Nanobody substitutions against plasmid maintenance system killer protein

The target is plasmid maintenance system killer protein, possibly a single domain of it.

Target sequence: MVVTFGEAYLRDLYEKGKTDAKKHRYQPDVIRRYQKCIDFLLDAKKVEELLLINSLNYEMLKGDKAGISSVRVNNKYRVEFTVRDSIEEPIVTVCNIIELSNHYK

Starting nanobody (VHH), numbered sequentially along the chain: QVQLVESGGGMVQPGGSLRLSCAASGFTVSRYLMSWVRRAPGKGPEWVSTISGREGSTSYADSVKGRFTISRDNAKNTLYLQMNSLKPEDTALYYCTAILQVKLPSEGPFKIYWGQGTQVTVSS

Nothing here has been measured at the bench: the structures and all effects on binding are computed predictions.

Step 1 substitutes E to R at position 55, in the binder's CDR2, where the glutamate only grazes target D43. Binding is predicted to strengthen greatly, and this design becomes the template, the best so far and the base for further substitutions. R55 lies against target D39 and D43 and forms salt bridges with both. The likely reason for the gain is that a negative charge beside two aspartates has become a complementary positive one.

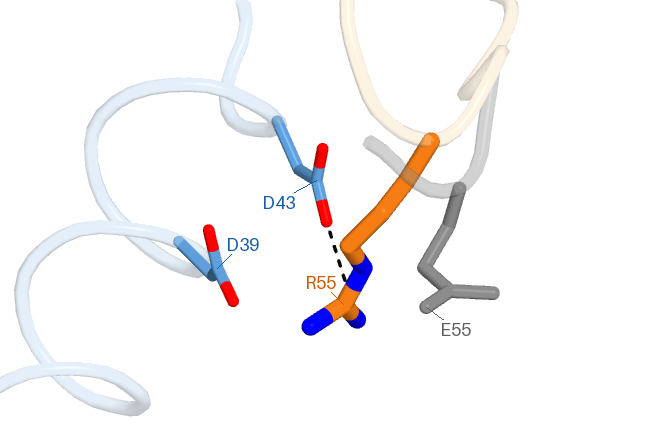
E to R at position 55 beside target D39 and D43, with the old side chain in gray, the new one in orange and target residues in blue. The close-ups each come from a single predicted structure, whose polar contacts are dashed; a bond that most other predictions lack is treated as absent in the text.

Step 2 makes L to P at position 100, a CDR3 residue in marginal contact with target V2. The substitution is predicted to weaken binding and is not kept. Proline is just as marginal against V2, while binder L33 loses its contact with that valine and binder S52 its hydrogen bond to target D43. The cost may be indirect, through the constraint proline puts on the loop.

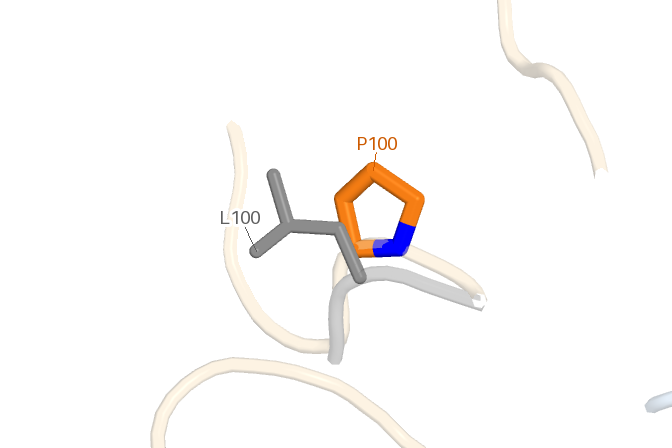
L to P at position 100, with no target residue near enough to draw.

Step 3 pairs L to F at position 33 in CDR1 with F to M at position 110 in CDR3. L33 rests on target M1 and V2, and F110 covers target V2, T4 and V94. Predicted binding weakens sharply, so the template stays. F33 reaches target V2 and V92, but M110 retains only V94. Thinner coverage of this mostly nonpolar strand surface could explain the loss, though the two substitutions cannot be judged separately.

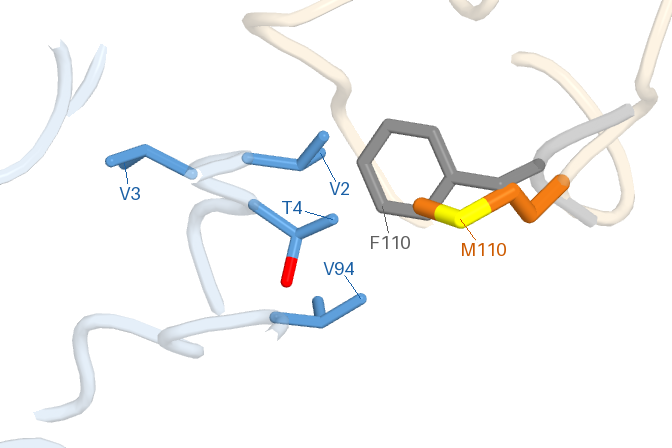
F to M at position 110, with target V2, V3, T4 and V94.

Step 4 changes two CDR3 residues, T to L at position 97 and P to N at position 105. T97 sits against target P90, and P105 brushes target F5. The pair is predicted to weaken binding greatly and is dropped. The nanobody shifts on the target. N105 makes backbone hydrogen bonds to target G6 and N96, but L97 has no lasting contact and binder V37 also leaves target P90. The new bonds apparently do not repay the disturbed packing.

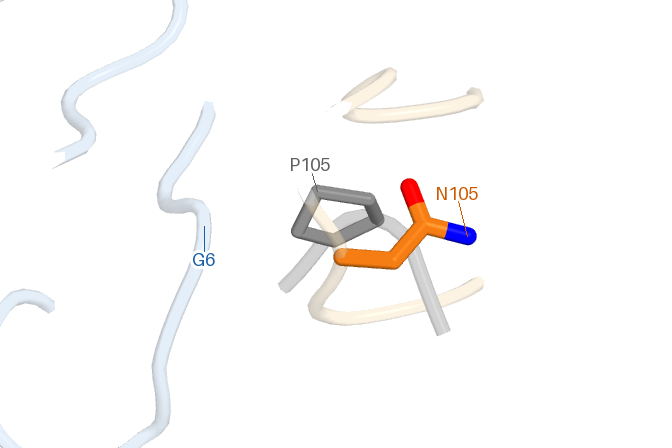
P to N at position 105 near target G6, with the old binder laid onto the new pose.

Step 5 tries S to P at position 57, where the CDR2 serine lies against target D43. Modelled binding weakens, and the template is retained. Proline still touches D43, but the hydrogen bond from binder S52 to that aspartate disappears. A more rigid backbone here may leave CDR2 less well fitted to the target.

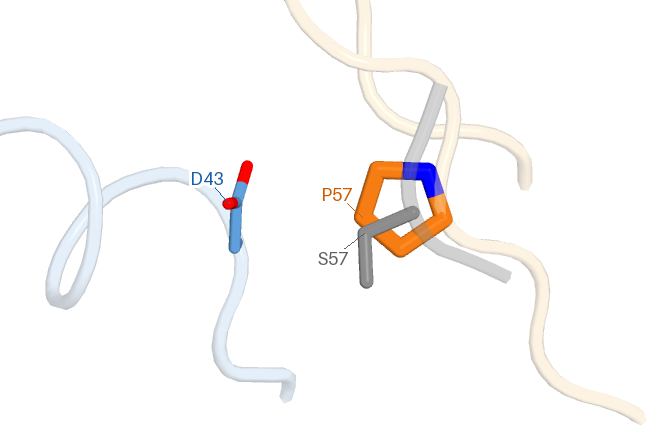
S to P at position 57, with target D43.

Step 6 combines S to T at position 57, L to P at position 100, K to Q at position 103 and P to D at position 105. S57 contacts target D43, and the K103 backbone pairs with target V3 and F5. L100 and P105 only skim target V2 and F5, respectively. The set is predicted to strengthen binding, and all four substitutions enter the template.

T57 now meets target K45. Q103 keeps the backbone bond to target V3 and leans on V2, while P100 and D105 touch the target only lightly. Elsewhere, binder R54 gains a salt bridge to target D43, and binder S35 reaches target P90. The benefit may come from this broader adjustment. No single substitution can be credited, and P100 was unfavorable alone.

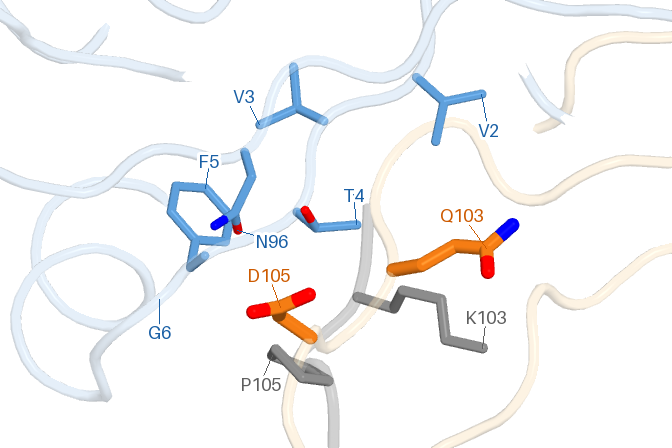
K to Q at position 103 and P to D at position 105, with target V2 through G6 and N96.

Step 7 substitutes Q to L at position 103, where the glutamine contacts target V2 and pairs with the backbone of V3. A large weakening of binding is predicted, and Q103 stays. Leucine makes backbone bonds to target V3 and F5 and rests on T4. These contacts do not explain the loss, although the position may prefer a long polar side chain such as glutamine or lysine.

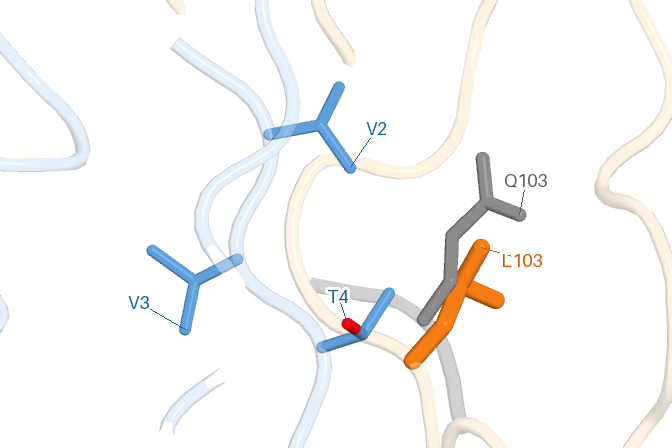
Q to L at position 103, with target V2, V3 and T4.

Step 8 makes R to A at position 54 and Q to Y at position 103. R54, in CDR2, forms salt bridges with target D39 and D43, and Q103 lies along target V2 and V3. Binding is expected to weaken markedly, so neither is kept. A54 has no persistent contact, whereas Y103 touches target V2 and T4 and pairs with V3 and F5. Both the lost salt bridges and another bulky, less polar residue at 103 may contribute.

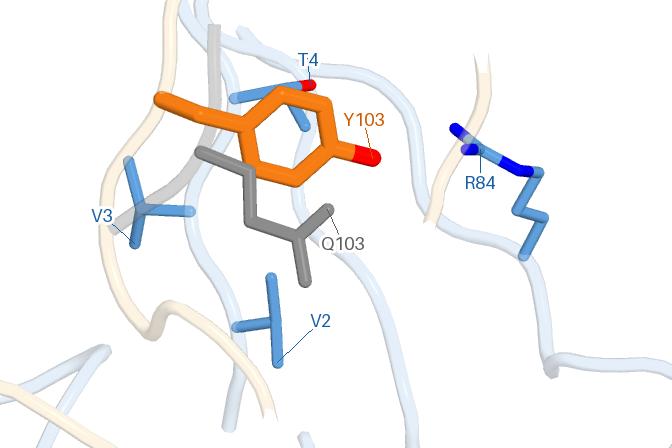
Q to Y at position 103, with target V2, V3, T4 and R84.

Step 9 brings S to D at position 59 in CDR2 and I to Y at position 99 in CDR3. S59 is just within reach of target K45, and I99 sits on target V92. Predicted binding is essentially unchanged, and the template stands. D59 forms a salt bridge with K45 and Y99 adds target V2, but binder F110 loses target S86 and V92. The gains and losses may cancel.

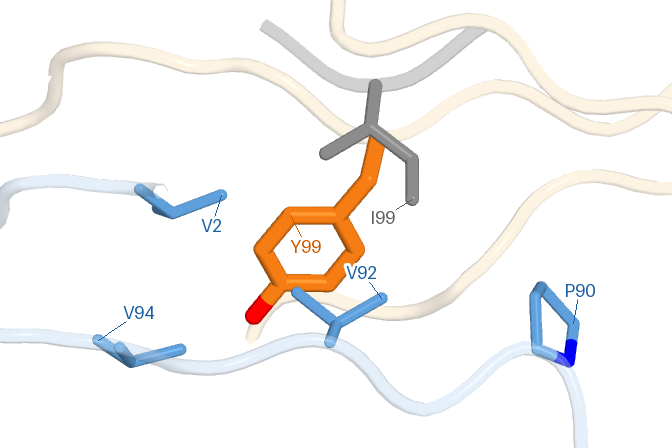
I to Y at position 99, with target V2, P90, V92 and V94.

Step 10 tests R to F at position 54, replacing the arginine that bridges to target D39 and D43. This is predicted to weaken binding and is set aside. The ring makes only glancing contact with D43, so the likely cost is giving up charge pairing without gaining close packing in return.

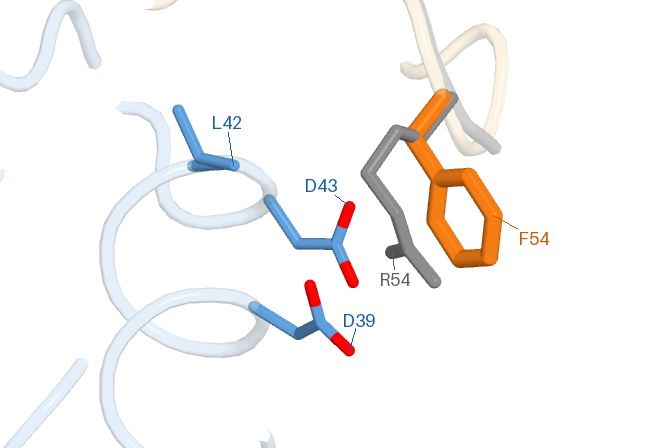
R to F at position 54, with target D39, L42 and D43.

Step 11 combines S to A at position 35, T to F at position 97, L to Q at position 104 and F to L at position 110. S35 in CDR1 and T97 both contact target P90, L104 lies on target R11, and F110 covers target S86, V92 and V94. Computed binding weakens greatly, and the set is discarded.

F97 stays on target P90, but binder A35 and V37 come away from it, and binder P45 leaves target E89. Q104 moves to target F5, and L110 lies on target V2, T4 and V94. A looser hold on the target's P90 loop is a plausible cause, as in step 4, though no substitution is isolated.

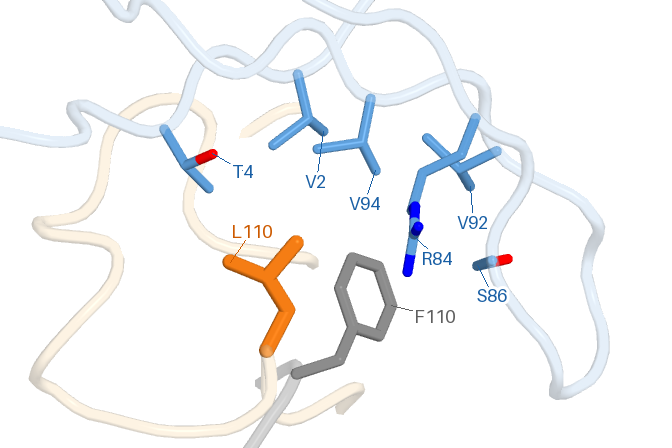
F to L at position 110, with target V2, T4, R84, S86, V92 and V94.

Step 12 substitutes S to M at position 52, a CDR2 serine with no consistent target contact in the current template. Binding is predicted to strengthen, and M52 is carried forward. Methionine lies against target K45, and binder R54 and T57 gain hydrogen bonds to target D43. Its long, flexible side chain probably reaches the nonpolar stem of the lysine and helps seat the loop.

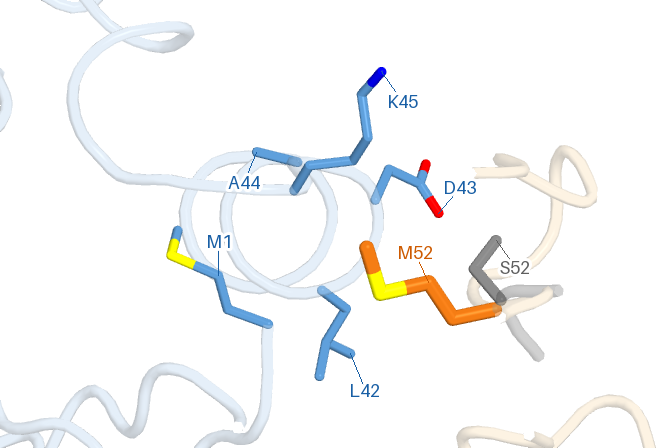
S to M at position 52, with target M1, L42, D43, A44 and K45.

Step 13 makes G to H at position 53, R to K at position 55, L to Y at position 104 and D to F at position 105. G53 skims target L42 and D43, and R55 has a salt bridge to D43. L104 rests on target R11, and D105 hydrogen bonds to target T4. Together they are predicted to weaken binding substantially, and none is kept.

K55 preserves the salt bridge, and the three rings find target partners: L42 for H53, F5 and R11 for Y104, and N96 for F105. However, the hydrogen bonds to target D43 gained in step 12 vanish, as does the one to T4. Added bulk may be displacing these polar contacts.

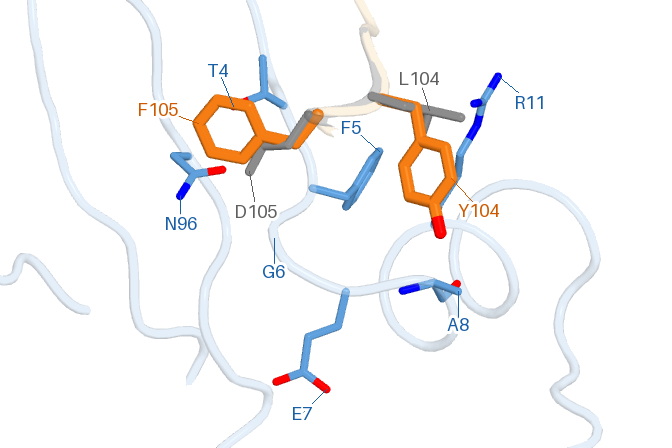
D to F at position 105 and L to Y at position 104, with target T4 through A8, R11 and N96.

Step 14 tries M to Y at position 52, where methionine lies against target K45. The prediction is weaker binding, so M52 remains. Tyrosine also contacts K45, and the backbone of binder T58 gains a bond to it, but binder R54 loses its backbone bond to target D43. A rigid ring may fit this spot less well than a flexible chain.

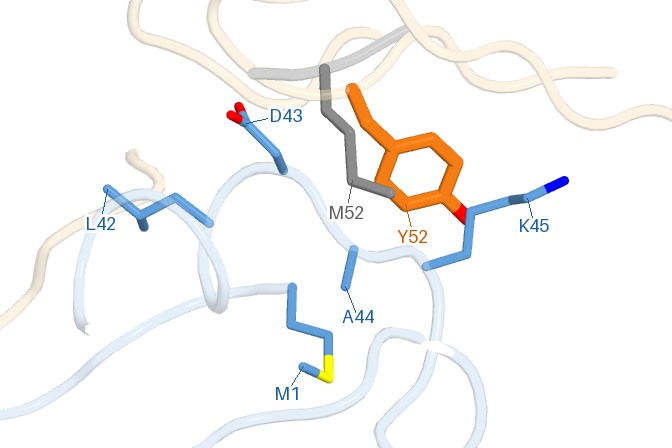
M to Y at position 52, with target M1, L42, D43, A44 and K45.

Step 15 pairs R to P at position 54 with D to T at position 105. R54 has a salt bridge to target D39 and a backbone bond to D43, while D105 bonds to target T4. Modelled binding hardly moves, and the template is unchanged. P54 nestles against target D39, L42 and D43, and T105 hydrogen bonds to target F5 and N96. These contacts may offset the lost salt bridge.

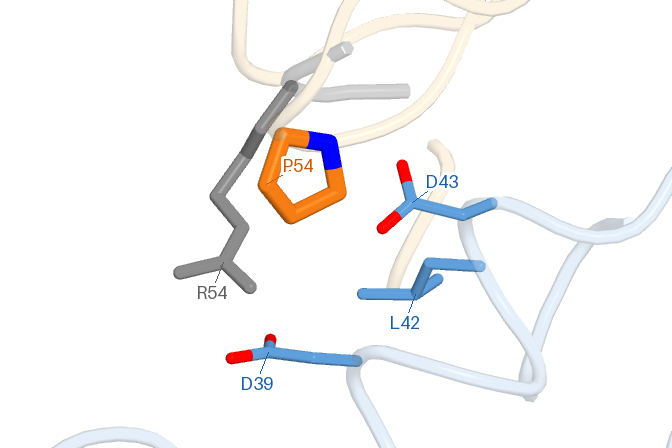
R to P at position 54, with target D39, L42 and D43.

Step 16 makes Y to F at position 32 and D to P at position 105. Y32, in CDR1, has no regular target partner, and D105 bonds to target T4. Binding is predicted to stay about level, and neither is adopted. F32 remains unengaged, and P105 settles on target F5, perhaps an even trade for the hydrogen bond.

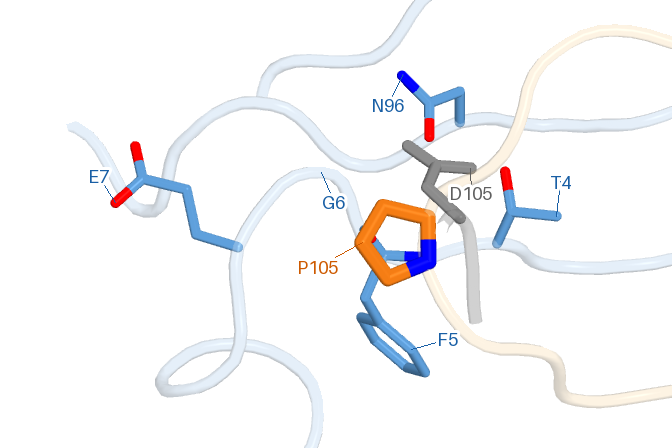
D to P at position 105, with target T4, F5, G6, E7 and N96.

Step 17 combines R to P at position 54 with F to P at position 110. R54 engages target D39 and D43, and F110 rests on target S86 and V92. The pair is predicted to strengthen binding, giving a new template. P54 fits against target D39 and L42, and P110 against target V2. Binder R55 adds a backbone bond to target D43, and binder R31 a salt bridge to target E15. The prolines may steady their loops in shapes that suit the target. Comparison with step 15 hints at a role for P110, but neither proline is tested alone.

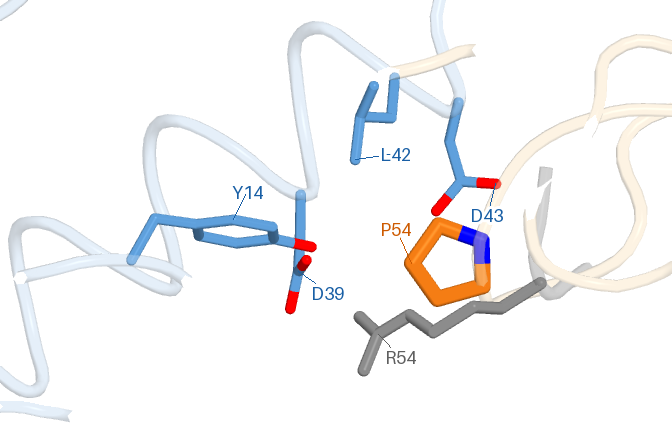
R to P at position 54, with target Y14, D39, L42 and D43.

Step 18 substitutes T to I at position 58, a CDR2 residue in faint contact with target K45. No appreciable change in binding is predicted, and T58 stays. Isoleucine is equally peripheral, which suggests that this side chain contributes little.

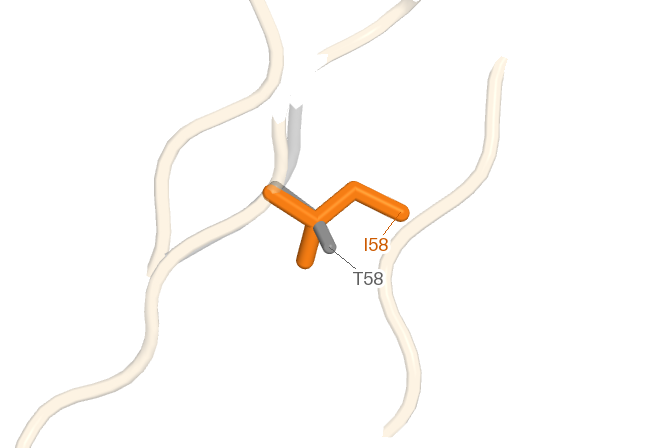
T to I at position 58, with no target residue near enough to draw.

Step 19 makes R to G at position 31 and P to A at position 54. R31, in CDR1, forms a salt bridge with target E15, and P54 contacts target D39 and L42. Predicted binding is much the same, so the template holds. G31 loses touch with the target, while A54 makes a backbone bond to target D43. Neither the E15 salt bridge nor the proline ring appears essential in this setting.

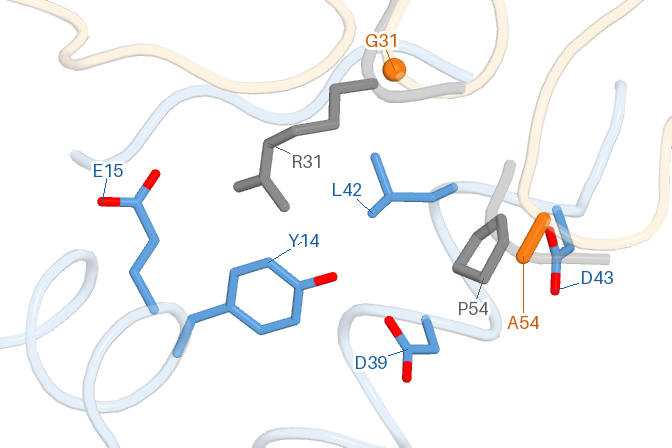
P to A at position 54 and R to G at position 31, with target Y14, E15, D39, L42 and D43.

The best design overall is the template from step 17, which differs from the start by M52, P54, R55, T57, P100, Q103, D105 and P110. It is predicted to bind far more strongly than the starting nanobody, and its interface is modelled with confidence.

Final sequence: QVQLVESGGGMVQPGGSLRLSCAASGFTVSRYLMSWVRRAPGKGPEWVSTIMGPRGTTSYADSVKGRFTISRDNAKNTLYLQMNSLKPEDTALYYCTAIPQVQLDSEGPPKIYWGQGTQVTVSS

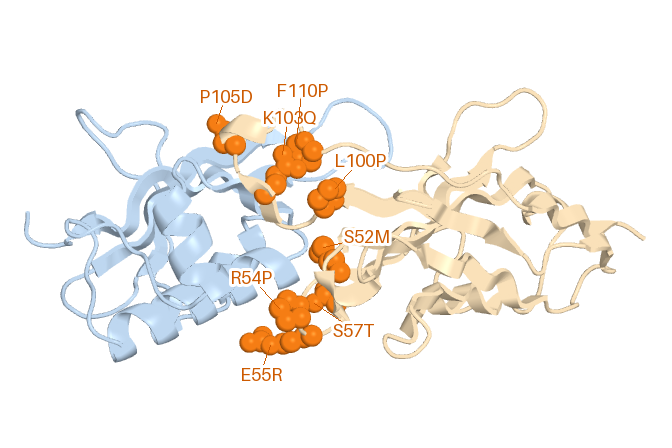
The whole final complex, with the target in pale blue, the binder in pale orange and side chains that differ from the start as orange spheres.

Against this target, the predictions favor a CDR2 fitted to the stretch from target D39 to K45. The clearest gains come from a positive arginine at binder position 55, facing target D43, and a flexible methionine at 52, against target K45. Threonine at 57 contacts both. Position 54 accepts arginine or, in some combinations, a compact proline or alanine.

In CDR3, the favored arrangement pairs the backbone of Q101, Q103 and D105 with target V3 and F5, with a polar side chain at 103. Nonpolar binder residues L33, I99, V102 and P110 cover target V92, F5, L42 and V2, and binder L104 and E107 meet target R11. Binder S35, V37, T97 and I112 surround target P90. Several of these positions are never varied, so their roles rest on modelled contacts alone.

The predictions disfavor glutamate at binder position 55, tyrosine at 52, phenylalanine at 54, leucine at 103, proline introduced alone at 57 or 100, and combinations that loosen the hold on target P90. Extra contacts are not in themselves a sign of stronger predicted binding, particularly when existing ones are lost to make them.